Editing an antibody Fv against DpnI

The target is the type II restriction enzyme DpnI from an unclassified Psychrobacter: MNLHFNQNLAKNYKSPSQIIRVLSEDWVAKQSYCPSCNTEPLAEFTNNQPVADFYCANCNEQYELKSKQAKLSNIINDGAYDTMIERISSDNNPNFFFLTYSQEYSVNNFLIIPKHFFKPDMIVKRKPLSVTAKRAGWVGCNIDLRQVPESGKVFLVKNQQVIPRDNVTEQFQKTLFLRKQSTAPRGWTLDVWQCIDN

The starting Fv, numbered sequentially along each chain, is: VH: EVQLVESGGGLVQPGGSLRLSCAASEITVSDYNMRWVRQAPGKGLEWVSDIWYTGTILYADSVKGRFSISRDNSKNTMYLQMSDLRAEDTAVYYCARARKNQLRYFDVWGQGTTVTVSS VL: DIQMTQSPASLSASVGDRVTISCQASQDVSNLLNWYQHKPGRAPKLLIFDVTTLHTGVPSRFSGSGSGTHFTLTISSLQPEDIATYYCLQGQSYPPTFGGGTKVEIK

This is the structural model for those sequences.
């Protein structure tokens, strides 16, 4: 696994947010594998497609990518509140990749949090930008990861070190076992995981 | 033996609407990833739309906003609702199924139904 | 979108001949490359998936090879029932895209 972005892909983009989106999505598509079934590479959706960025053609798991130039934190800035609530509440919600990178465009951390660890109270509204905003009802959100146990944060890359695939797949499979056993809301699954970790 | 049977094709004027059906036997449609593919006269095969067993829906850019894929478990049938039809939509339309939990290949196909858009 | 280019567009061969059809992708499609046989008025038929794997019930005279951007379908001994148009399909990314097809005829 090469930990450097292909910076040549940024040549035609001006916006910093668009640059990192292009670089990080290319990196995931070329360097990552499906944490659920160990199939590579992950396939991509088109720009005008559903909530996810990637899917596994072998097992249908979907993945949404969040990237940040910073230390990994428990509070993640995200987009529209209503969109995120709808996303995590649906039967076809994605798993979430979190990627942190350096100023030199190299990966520091790359992890997945499985979809069944998310519950609505982890999605916290930000203050609306303006009461006169043209996008009626648009409100940003933060994702609060403090309730996710350490075992629910499955690292593929940790502090610039690549985690062996067998370890990643084994850890992800443990989370899938709890997904199958539960008929309760996703919060119940999180509570069980917190008990096991202790 | 799993079978897929398309129906609902016919002659329609430009701007018109038509609903295609894909009836399945020996499988439950909602357990599978399902696909529509078409072939215009003298042309090759072209992907139109997918509905995943999870409910995710995808469309080709050429039909997005005009076509709507759906399924009805009580009738064990997938549908393609076509609106604002154009001459370039003239084709034989095929439905297909992939095995559950994978999108690598679609192994069961129907015989097709013909849509003709003509003024 | 990934462009798939097949060649030749058509070919004519005798029964028993070895036939080779090529498919070129505009970008790397990994192993997500399938081959279909299509006869007019009939359902398309999956022959090969994941470049080399024969689908159930497909005769062993069919084989696939290649990787990345260049792929081939081979019929080791052409039979009369093999008259059809053959399509490659990439499934690496949406939209899935077919090659233009290769029409195979008997001399």
């Amino acid at each position: 696994m090469n930990l450097h972005f292909n910076q040549n892909l940024a040549k035609n983009y001006k916006s910093p947010s668009q640059i990192i989106r292009v670089l990080s999505e290319d990196w995931v598509a070329k360097q990552s594998y499906c944490p659920s079934c160990n199939t590579e590479p992950l396939a991509e959706f088109t720009n005008n497609q559903p909530v996810a960025d990637f899917y596994c053609a072998n097992c249908n798991e979907q993945y949404e990518l969040k990237s940040k130039q910073a230390k990994l934190s428990n509070i993640i800035n995200d987009g529209a509140y209503d969109t995120m609530i709808e996303r995590i509440s649906s039967d076809n919600n994605p798993n979430f990749f979190f990627l942190t990178y350096s100023q030199e465009y190299s990966v520091n951390n790359f992890l997945i949090i499985p979809k069944h660890f998310f519950k609505p109270d982890m999605i916290v509204k930000r203050k609306p930008l303006s009461v006169t905003a043209k996008r009626a009802g648009w409100v940003g959100c933060n994702i609060d990861l403090r309730q996710v146990p350490e075992s629910g944060k499955v690292f593929l890359v940790k502090n610039q070190q690549v985690i062996p695939r067998d370890n990643v797949t084994e850890q992800f499979q443990k989370t899938l076992f709890l997904r199958k056993q539960s008929t309760a809301p996703r919060g119940w699954t999180l509570d069980v995981w917190q008990c096991i970790d202790n | 033996e799993v079978q897929l049977v398309e129906s609902g094709g016919g002659l329609v004027q430009p701007g018109g609407s038509l609903r295609l059906s894909c009836a399945a036997s020996e499988i439950t449609v909602s357990d599978y990833n399902m696909r529509w593919v078409r072939q215009a006269p003298g042309k090759g095969l072209e992907w139109v739309s997918d509905i995943w067993y999870t409910g995710t829906i995808l469309y080709a850019d050429s039909v997005k906003g005009r076509f709507s894929i759906s399924r009805d478990n009580s009738k064990n049938t997938m549908y393609l609702q076509m609106s604002d039809l154009r001459a370039e939509d003239t084709a034989v339309y095929y439905c297909a199924r992939a095995r559950k939990n994978q999108l690598r290949y679609f192994d069961v196909w129907g015989q097709g139904t013909t849509v003709t858009v003509s003024s | 979108d990934i462009q798939m280019t097949q060649s030749p567009a058509s070919l004519s061969a005798s029964v028993g001949d070895r036939v080779t059809i090529s498919c070129q992708a505009s970008q790397d499609v990994s192993n997500l490359l399938n081959w279909y046989q299509h006869k007019p008025g009939r359902a398309p038929k999956l022959l090969i998936f994941d470049v080399t794997t024969l689908h159930t019930g497909v005769p062993s005279r069919f084989s696939g090879s290649g990787s990345g951007t260049h792929f081939t379908l081979t019929i080791s001994s052409l039979q009369p029932e093999d008259i059809a148009t053959y399509y490659c399909l990439q499934g690496q990314s949406y939209p899935p895209t077919f090659g233009g097809g290769t029409k195979v005829e008997i001399k």

All structures and binding changes described here come from computational prediction, not measurement.

What does VH T56A/L58F/N101R/R104E do in round 1? These CDR-H2 and CDR-H3 residues have no assignable contacts, since the starting design has no reliable placement on the target.

Prediction: The variant underperforms in silico. It finds no reliable placement either, so contacts cannot explain the result. The start remains the incumbent.

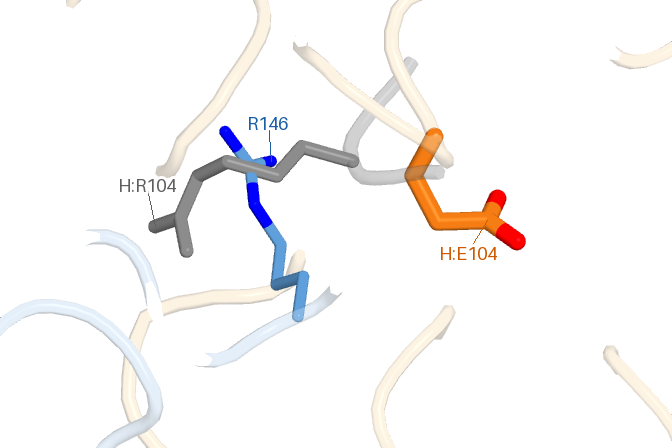
VH R104E is overlaid near target R146, with the old side chain gray, the new one orange and the target blue. Here and below, any dashes link polar atoms that lie close in one sampled model; the description keeps to bonds found in a majority of the models.

How does VH L58G/Y59H fare in round 2? These CDR-H2 neighbors also lack known partners.

Prediction: The modelled interface deteriorates, and the edits are dropped. Glycine removes a hydrophobic side chain and loosens the backbone, but without a settled pose the cause is unknown.

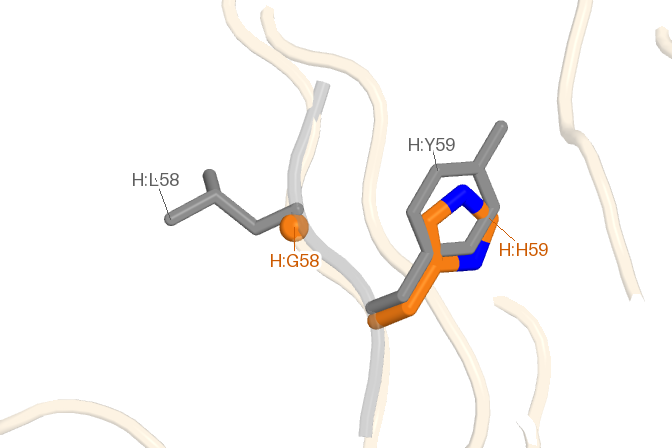
VH L58G/Y59H is overlaid, with no target residue close enough to draw.

What comes of VH N33D/T54S in round 3? Neither the CDR-H1 asparagine nor the CDR-H2 threonine has an established contact.

Prediction: The pair is predicted to weaken binding. Adding a negative charge and removing a methyl leaves the placement unresolved, and the incumbent stays.

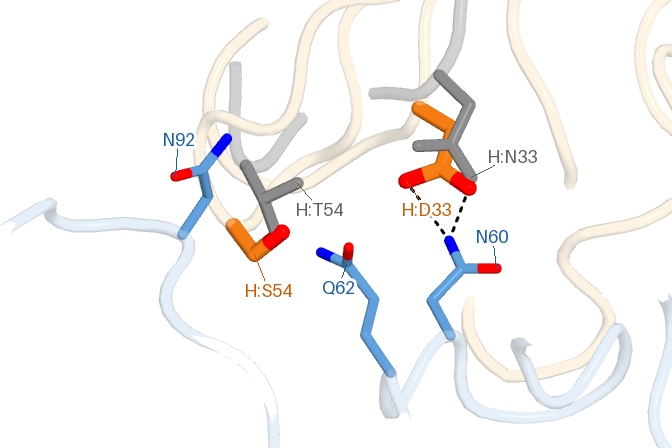
VH N33D/T54S is shown with target N60, Q62 and N92.

What about VL S30R/Y94I in round 4? The old residues, in CDR-L1 and CDR-L3, have no known partners.

Prediction: The modelled interface improves greatly, and this becomes the incumbent. A defined pose appears, with VL R30 hydrogen-bonding to the backbone of target A29 and resting against K30 and P41. VL I94 packs against target F45 and Y55 and forms a main-chain hydrogen bond with E44. A compact hydrophobic side chain may fit this aromatic patch better than tyrosine, though the two edits share the credit.

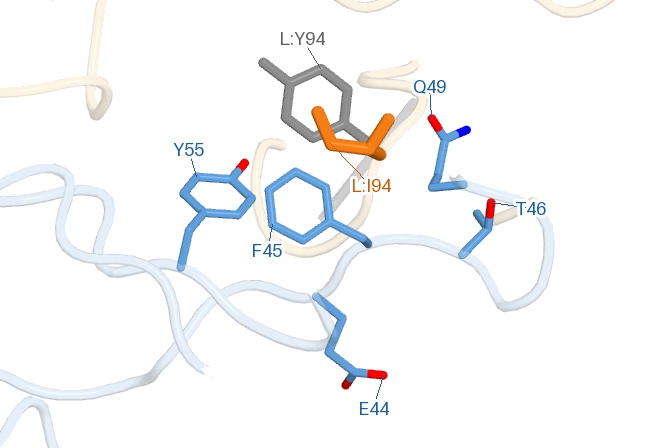
VL Y94I is shown with target E44, F45, T46, Q49 and Y55.

Where does round 5 lead, with VH T56G/L103M and VL R30K/P95E? VH T56 hydrogen-bonds to target Q62 and N92, while VH L103 lies against target Y55, A57 and N60 and pairs backbones with A57. VL R30 holds the target's A29 backbone, and VL P95 grazes target T46.

Prediction: Binding is predicted to weaken sharply, so the incumbent stands. The pose is no longer dependable. Losing the threonine hydroxyl or the proline's rigidity could contribute, but no edit is isolated.

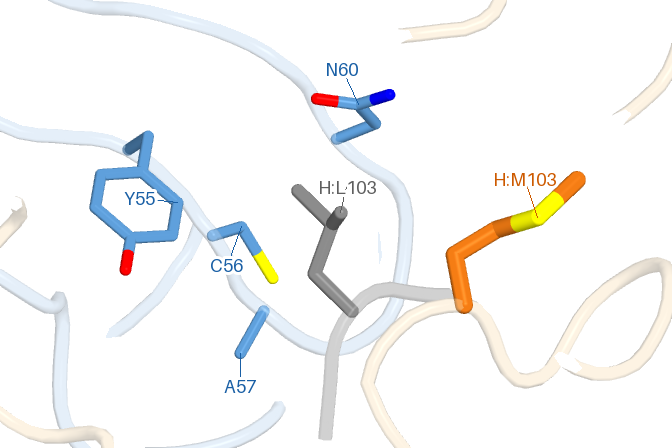
VH L103M is overlaid beside target Y55, C56, A57 and N60.

How does round 6 go, with VH T56Q/R104Y and VL D28W/R30L? VH T56 bonds to target Q62 and N92, and VH R104 to the target's A57 backbone and N58. VL R30 meets target A29, K30 and P41, while VL D28 has no consistent partner.

Prediction: The variant badly underperforms in silico and is discarded. No clear placement survives. Swapping three charged side chains for hydrophobic or aromatic ones may disturb the polar contacts, as may lengthening VH 56.

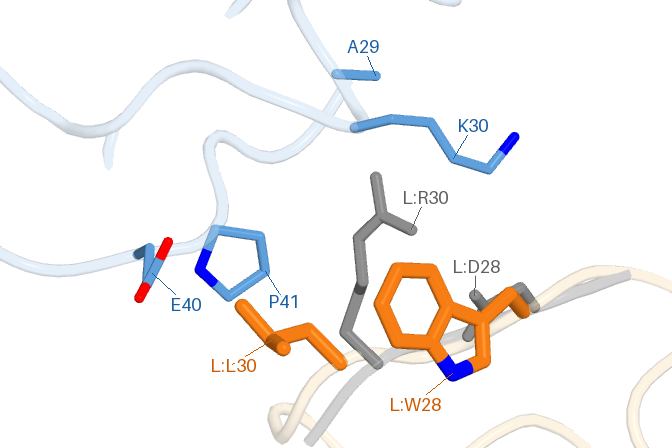
VL D28W/R30L is overlaid near target A29, K30, E40 and P41.

What follows from VH N33D/G55K and VL D28T/N31R in round 7? VH N33 hydrogen-bonds to target N60, and VH G55 brushes target N92. VL N31 skims target E40 and P41, and VL D28 makes no lasting contact.

Prediction: The modelled interface deteriorates severely, leaving the incumbent in place. The pose becomes uncertain, despite the potential attraction between arginine and target E40. Aspartate cannot donate a hydrogen bond as asparagine does, and lysine may not fit a glycine site.

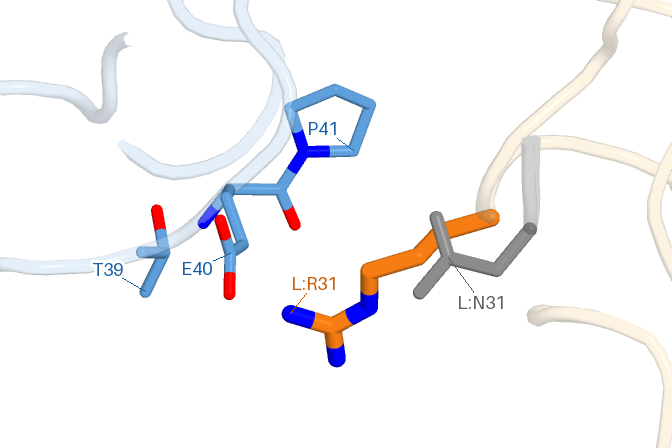
VL N31R is overlaid near target T39, E40 and P41.

What is the effect of VH Y53F/T56R/N101S and VL R30K in round 8? VH Y53 rests on target N60, VH T56 bonds to target Q62 and N92, and VH N101 lightly touches target N58 and C59. VL R30 reaches target A29, K30 and P41.

Prediction: The set is predicted to weaken binding greatly and is rejected. The Fv again lacks a trustworthy pose. Arginine for the short VH T56 is the most drastic swap and a plausible, unproven cause.

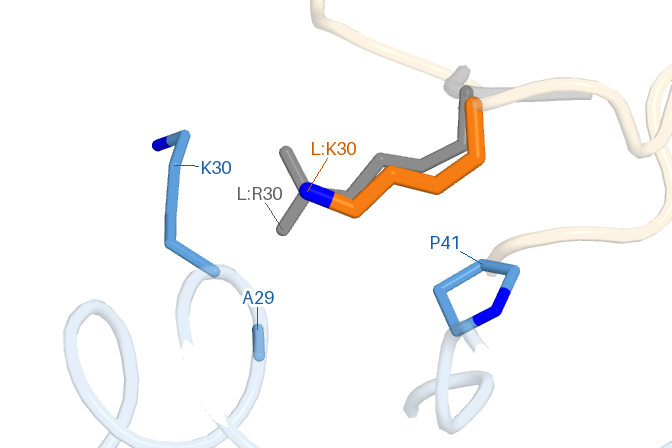
VL R30K is overlaid beside target A29, K30 and P41.

What happens with VH L103I and VL L32Q in round 9? The VH leucine sits against target Y55, A57 and N60, and the VL leucine against target P41.

Prediction: The modelled interface deteriorates steeply, and the incumbent holds. No firm pose remains. Isoleucine preserves hydrophobic character, whereas glutamine puts a polar amide against a proline ring, making the VL edit the likelier culprit.

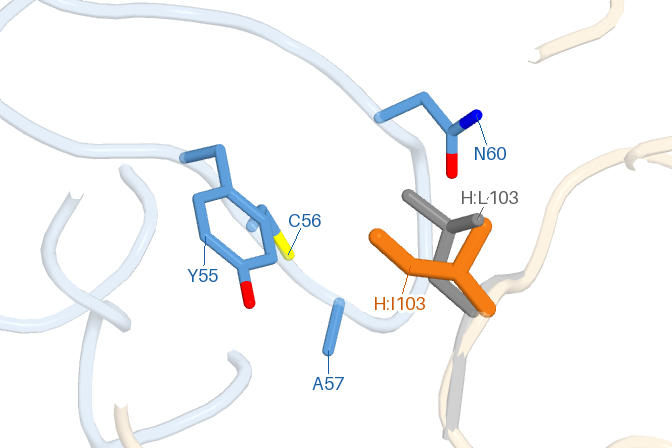
VH L103I is shown with target Y55, C56, A57 and N60.

How do VH L103H and VL L32G fare in round 10? The same leucines cover target Y55, A57 and N60 from VH, and target P41 from VL.

Prediction: This pair underperforms in silico by a wide margin and is set aside. Its placement is unresolved. A polar ring at one site and no side chain at the other probably sacrifice hydrophobic packing.

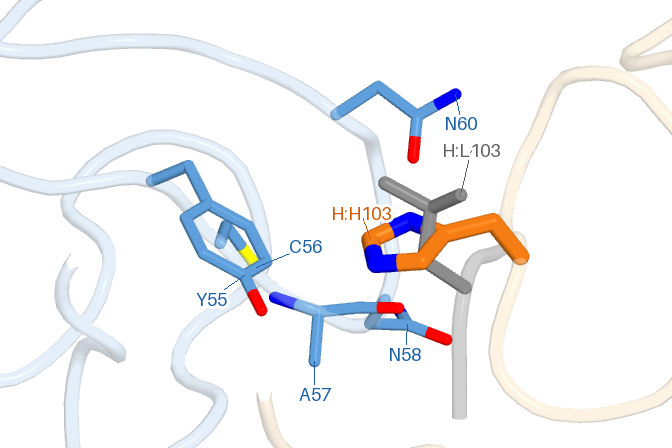
VH L103H is shown with target Y55, C56, A57, N58 and N60.

What do VH L103E and VL P95N bring in round 11? VH L103 packs around target Y55 and A57, while VL P95 only just reaches target T46.

Prediction: Binding is predicted to weaken substantially, and neither edit is kept. The model cannot place the variant reliably. Burying a carboxylate against nonpolar groups is probably costly, and losing proline may loosen CDR-L3.

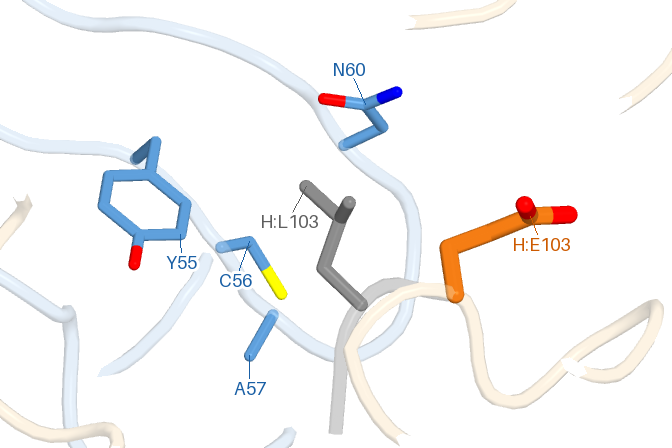
VH L103E is overlaid beside target Y55, C56, A57 and N60.

What about VH L58H/Q102Y in round 12? VH L58 lies against target F45 and V51, and VH Q102 against target N58.

Prediction: The modelled interface deteriorates heavily, so the incumbent is unchanged. There is no dependable pose. Histidine may suit the greasy F45 and V51 surface less well than leucine, or tyrosine may crowd N58.

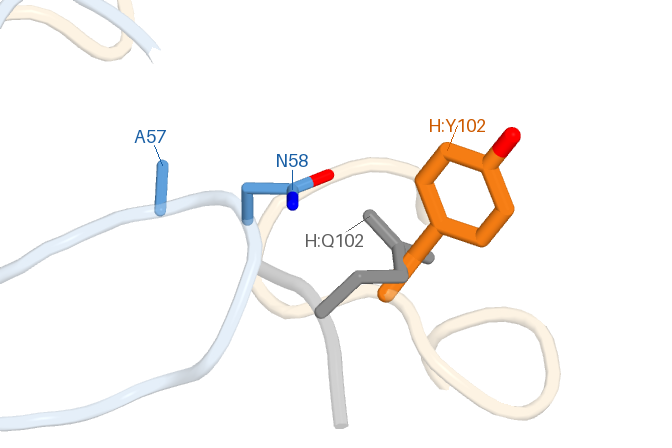
VH Q102Y is overlaid near target A57 and N58.

Where does VH Y53F/T54S/R99P/L103I lead in round 13? VH Y53 rests on target N60, and VH T54 grazes target N60 and N92. VH R99 has no regular partner, and VH L103 contacts target Y55, A57 and N60.

Prediction: The variant outperforms the incumbent in silico and replaces it. VH F53 still meets target N60, and VH S54 additionally brushes Q62. VH I103 keeps the Y55 and A57 contacts, including the backbone bond, but loses N60. These small shifts do not explain the gain, though VH P99, which has no steady contact, might stiffen CDR-H3. Isoleucine's acceptability here casts more suspicion on VL L32Q in round 9.

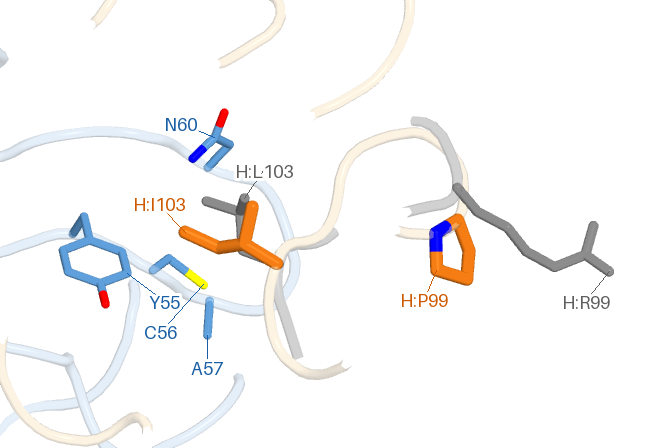
VH R99P/L103I is shown with target Y55, C56, A57 and N60.

What comes of VL R30P/S93Q in round 14? VL R30 now bonds to the backbones of target A29 and K30 and leans on K30 and P41. VL S93 skims target E44 and T46.

Prediction: The modelled interface is essentially unchanged, and the incumbent stays. VL P30 retains only target P41, and VL Q93 grazes E44. VL N31 gains a hydrogen bond to the target's E40 backbone, while VL L32 shifts from P41 to A57. These adjustments may compensate, and the arginine appears replaceable in this setting.

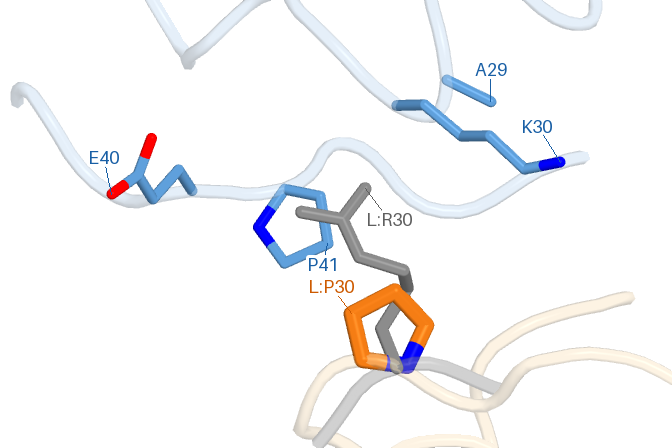
VL R30P is shown with target A29, K30, E40 and P41.

What do VH I103V and VL G91F do in round 15? VH I103 packs against target Y55 and A57, and the backbone of VL G91 hydrogen-bonds to target Y55.

Prediction: The pair is predicted to strengthen binding and becomes the incumbent. VH V103 preserves the packing and the backbone bond to target A57. VL F91 gives up the Y55 bond but lies against A57, and VL L32 adds target A43. The ring may fill spare space around A57, perhaps helped by the smaller valine, though neither edit is tested alone.

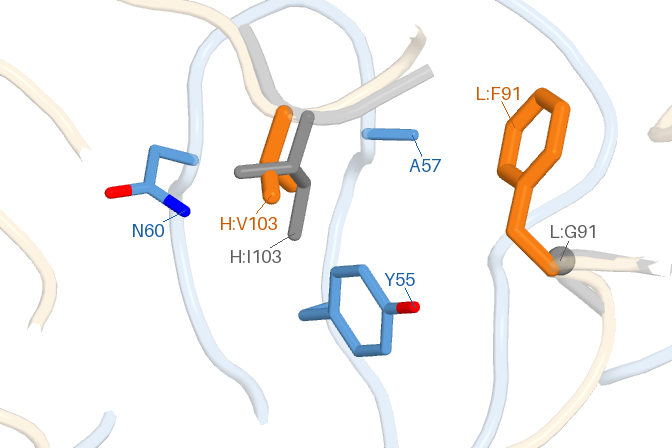
VH I103V and VL G91F are shown with target Y55, A57 and N60.

How do VH V103I and VL L32Q fare in round 16? VH V103 contacts target Y55 and A57, and VL L32 covers target P41 and A43.

Prediction: The variant underperforms in silico and is dropped. VH I103 makes the same contacts as valine. VL Q32 keeps target P41 but loses A43, and a new backbone bond from VL I94 to target T46 does not rescue the result. As in round 9, glutamine seems ill suited to this nonpolar spot, although isoleucine might also crowd VL F91.

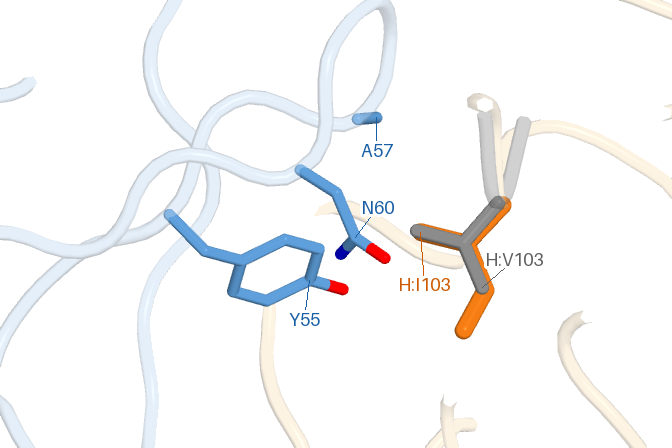
VH V103I is shown with target Y55, A57 and N60.

The best design overall comes from round 15 and carries VH Y53F/T54S/R99P/L103V and VL S30R/G91F/Y94I. It far outperforms the start in silico, with moderate confidence in its modelled interface.

Its sequence is: VH: EVQLVESGGGLVQPGGSLRLSCAASEITVSDYNMRWVRQAPGKGLEWVSDIWFSGTILYADSVKGRFSISRDNSKNTMYLQMSDLRAEDTAVYYCARAPKNQVRYFDVWGQGTTVTVSS VL: DIQMTQSPASLSASVGDRVTISCQASQDVRNLLNWYQHKPGRAPKLLIFDVTTLHTGVPSRFSGSGSGTHFTLTISSLQPEDIATYYCLQFQSIPPTFGGGTKVEIK

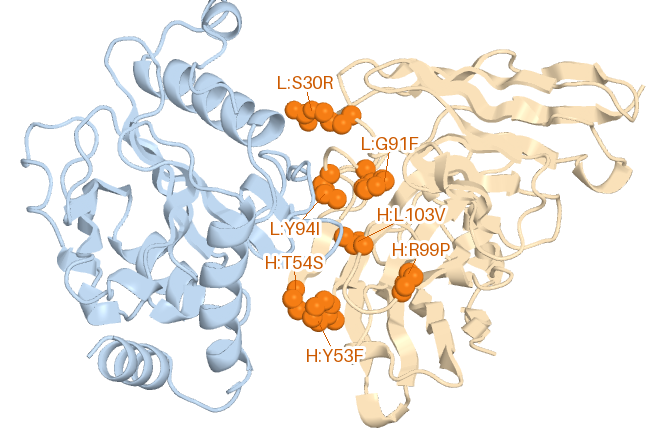
The final complex shows the target in pale blue, the binder in pale orange and the changed side chains as orange spheres.

What does this target want from a binder? The predictions favor hydrophobic cover for target F45, V51, Y55 and A57, supplied by VH W52 and L58, a small branched residue at VH 103, and VL F91 and I94. They also favor leucine at VL 32 against target P41 and A43. Main-chain hydrogen bonds anchor VH 103 and 104 to target A57, and VL 92 and 94 to target E44.

Around that core, the favored design keeps the short polar VH T56 at target Q62, aromatic VH F53 on N60, and VH Q102 and R104 on N58. Framework VH D61 and K64 bond to target N48, and the VH Y59 backbone to Q49. VL 30 can take arginine or, alongside S93Q, proline.

Since edits always come in groups, the cautions are tentative. The predictions disfavor polar or charged residues at VH 103, glutamine or glycine at VL 32, aspartate at VH 33, and replacing VH T56, L58 or R104 or VL P95.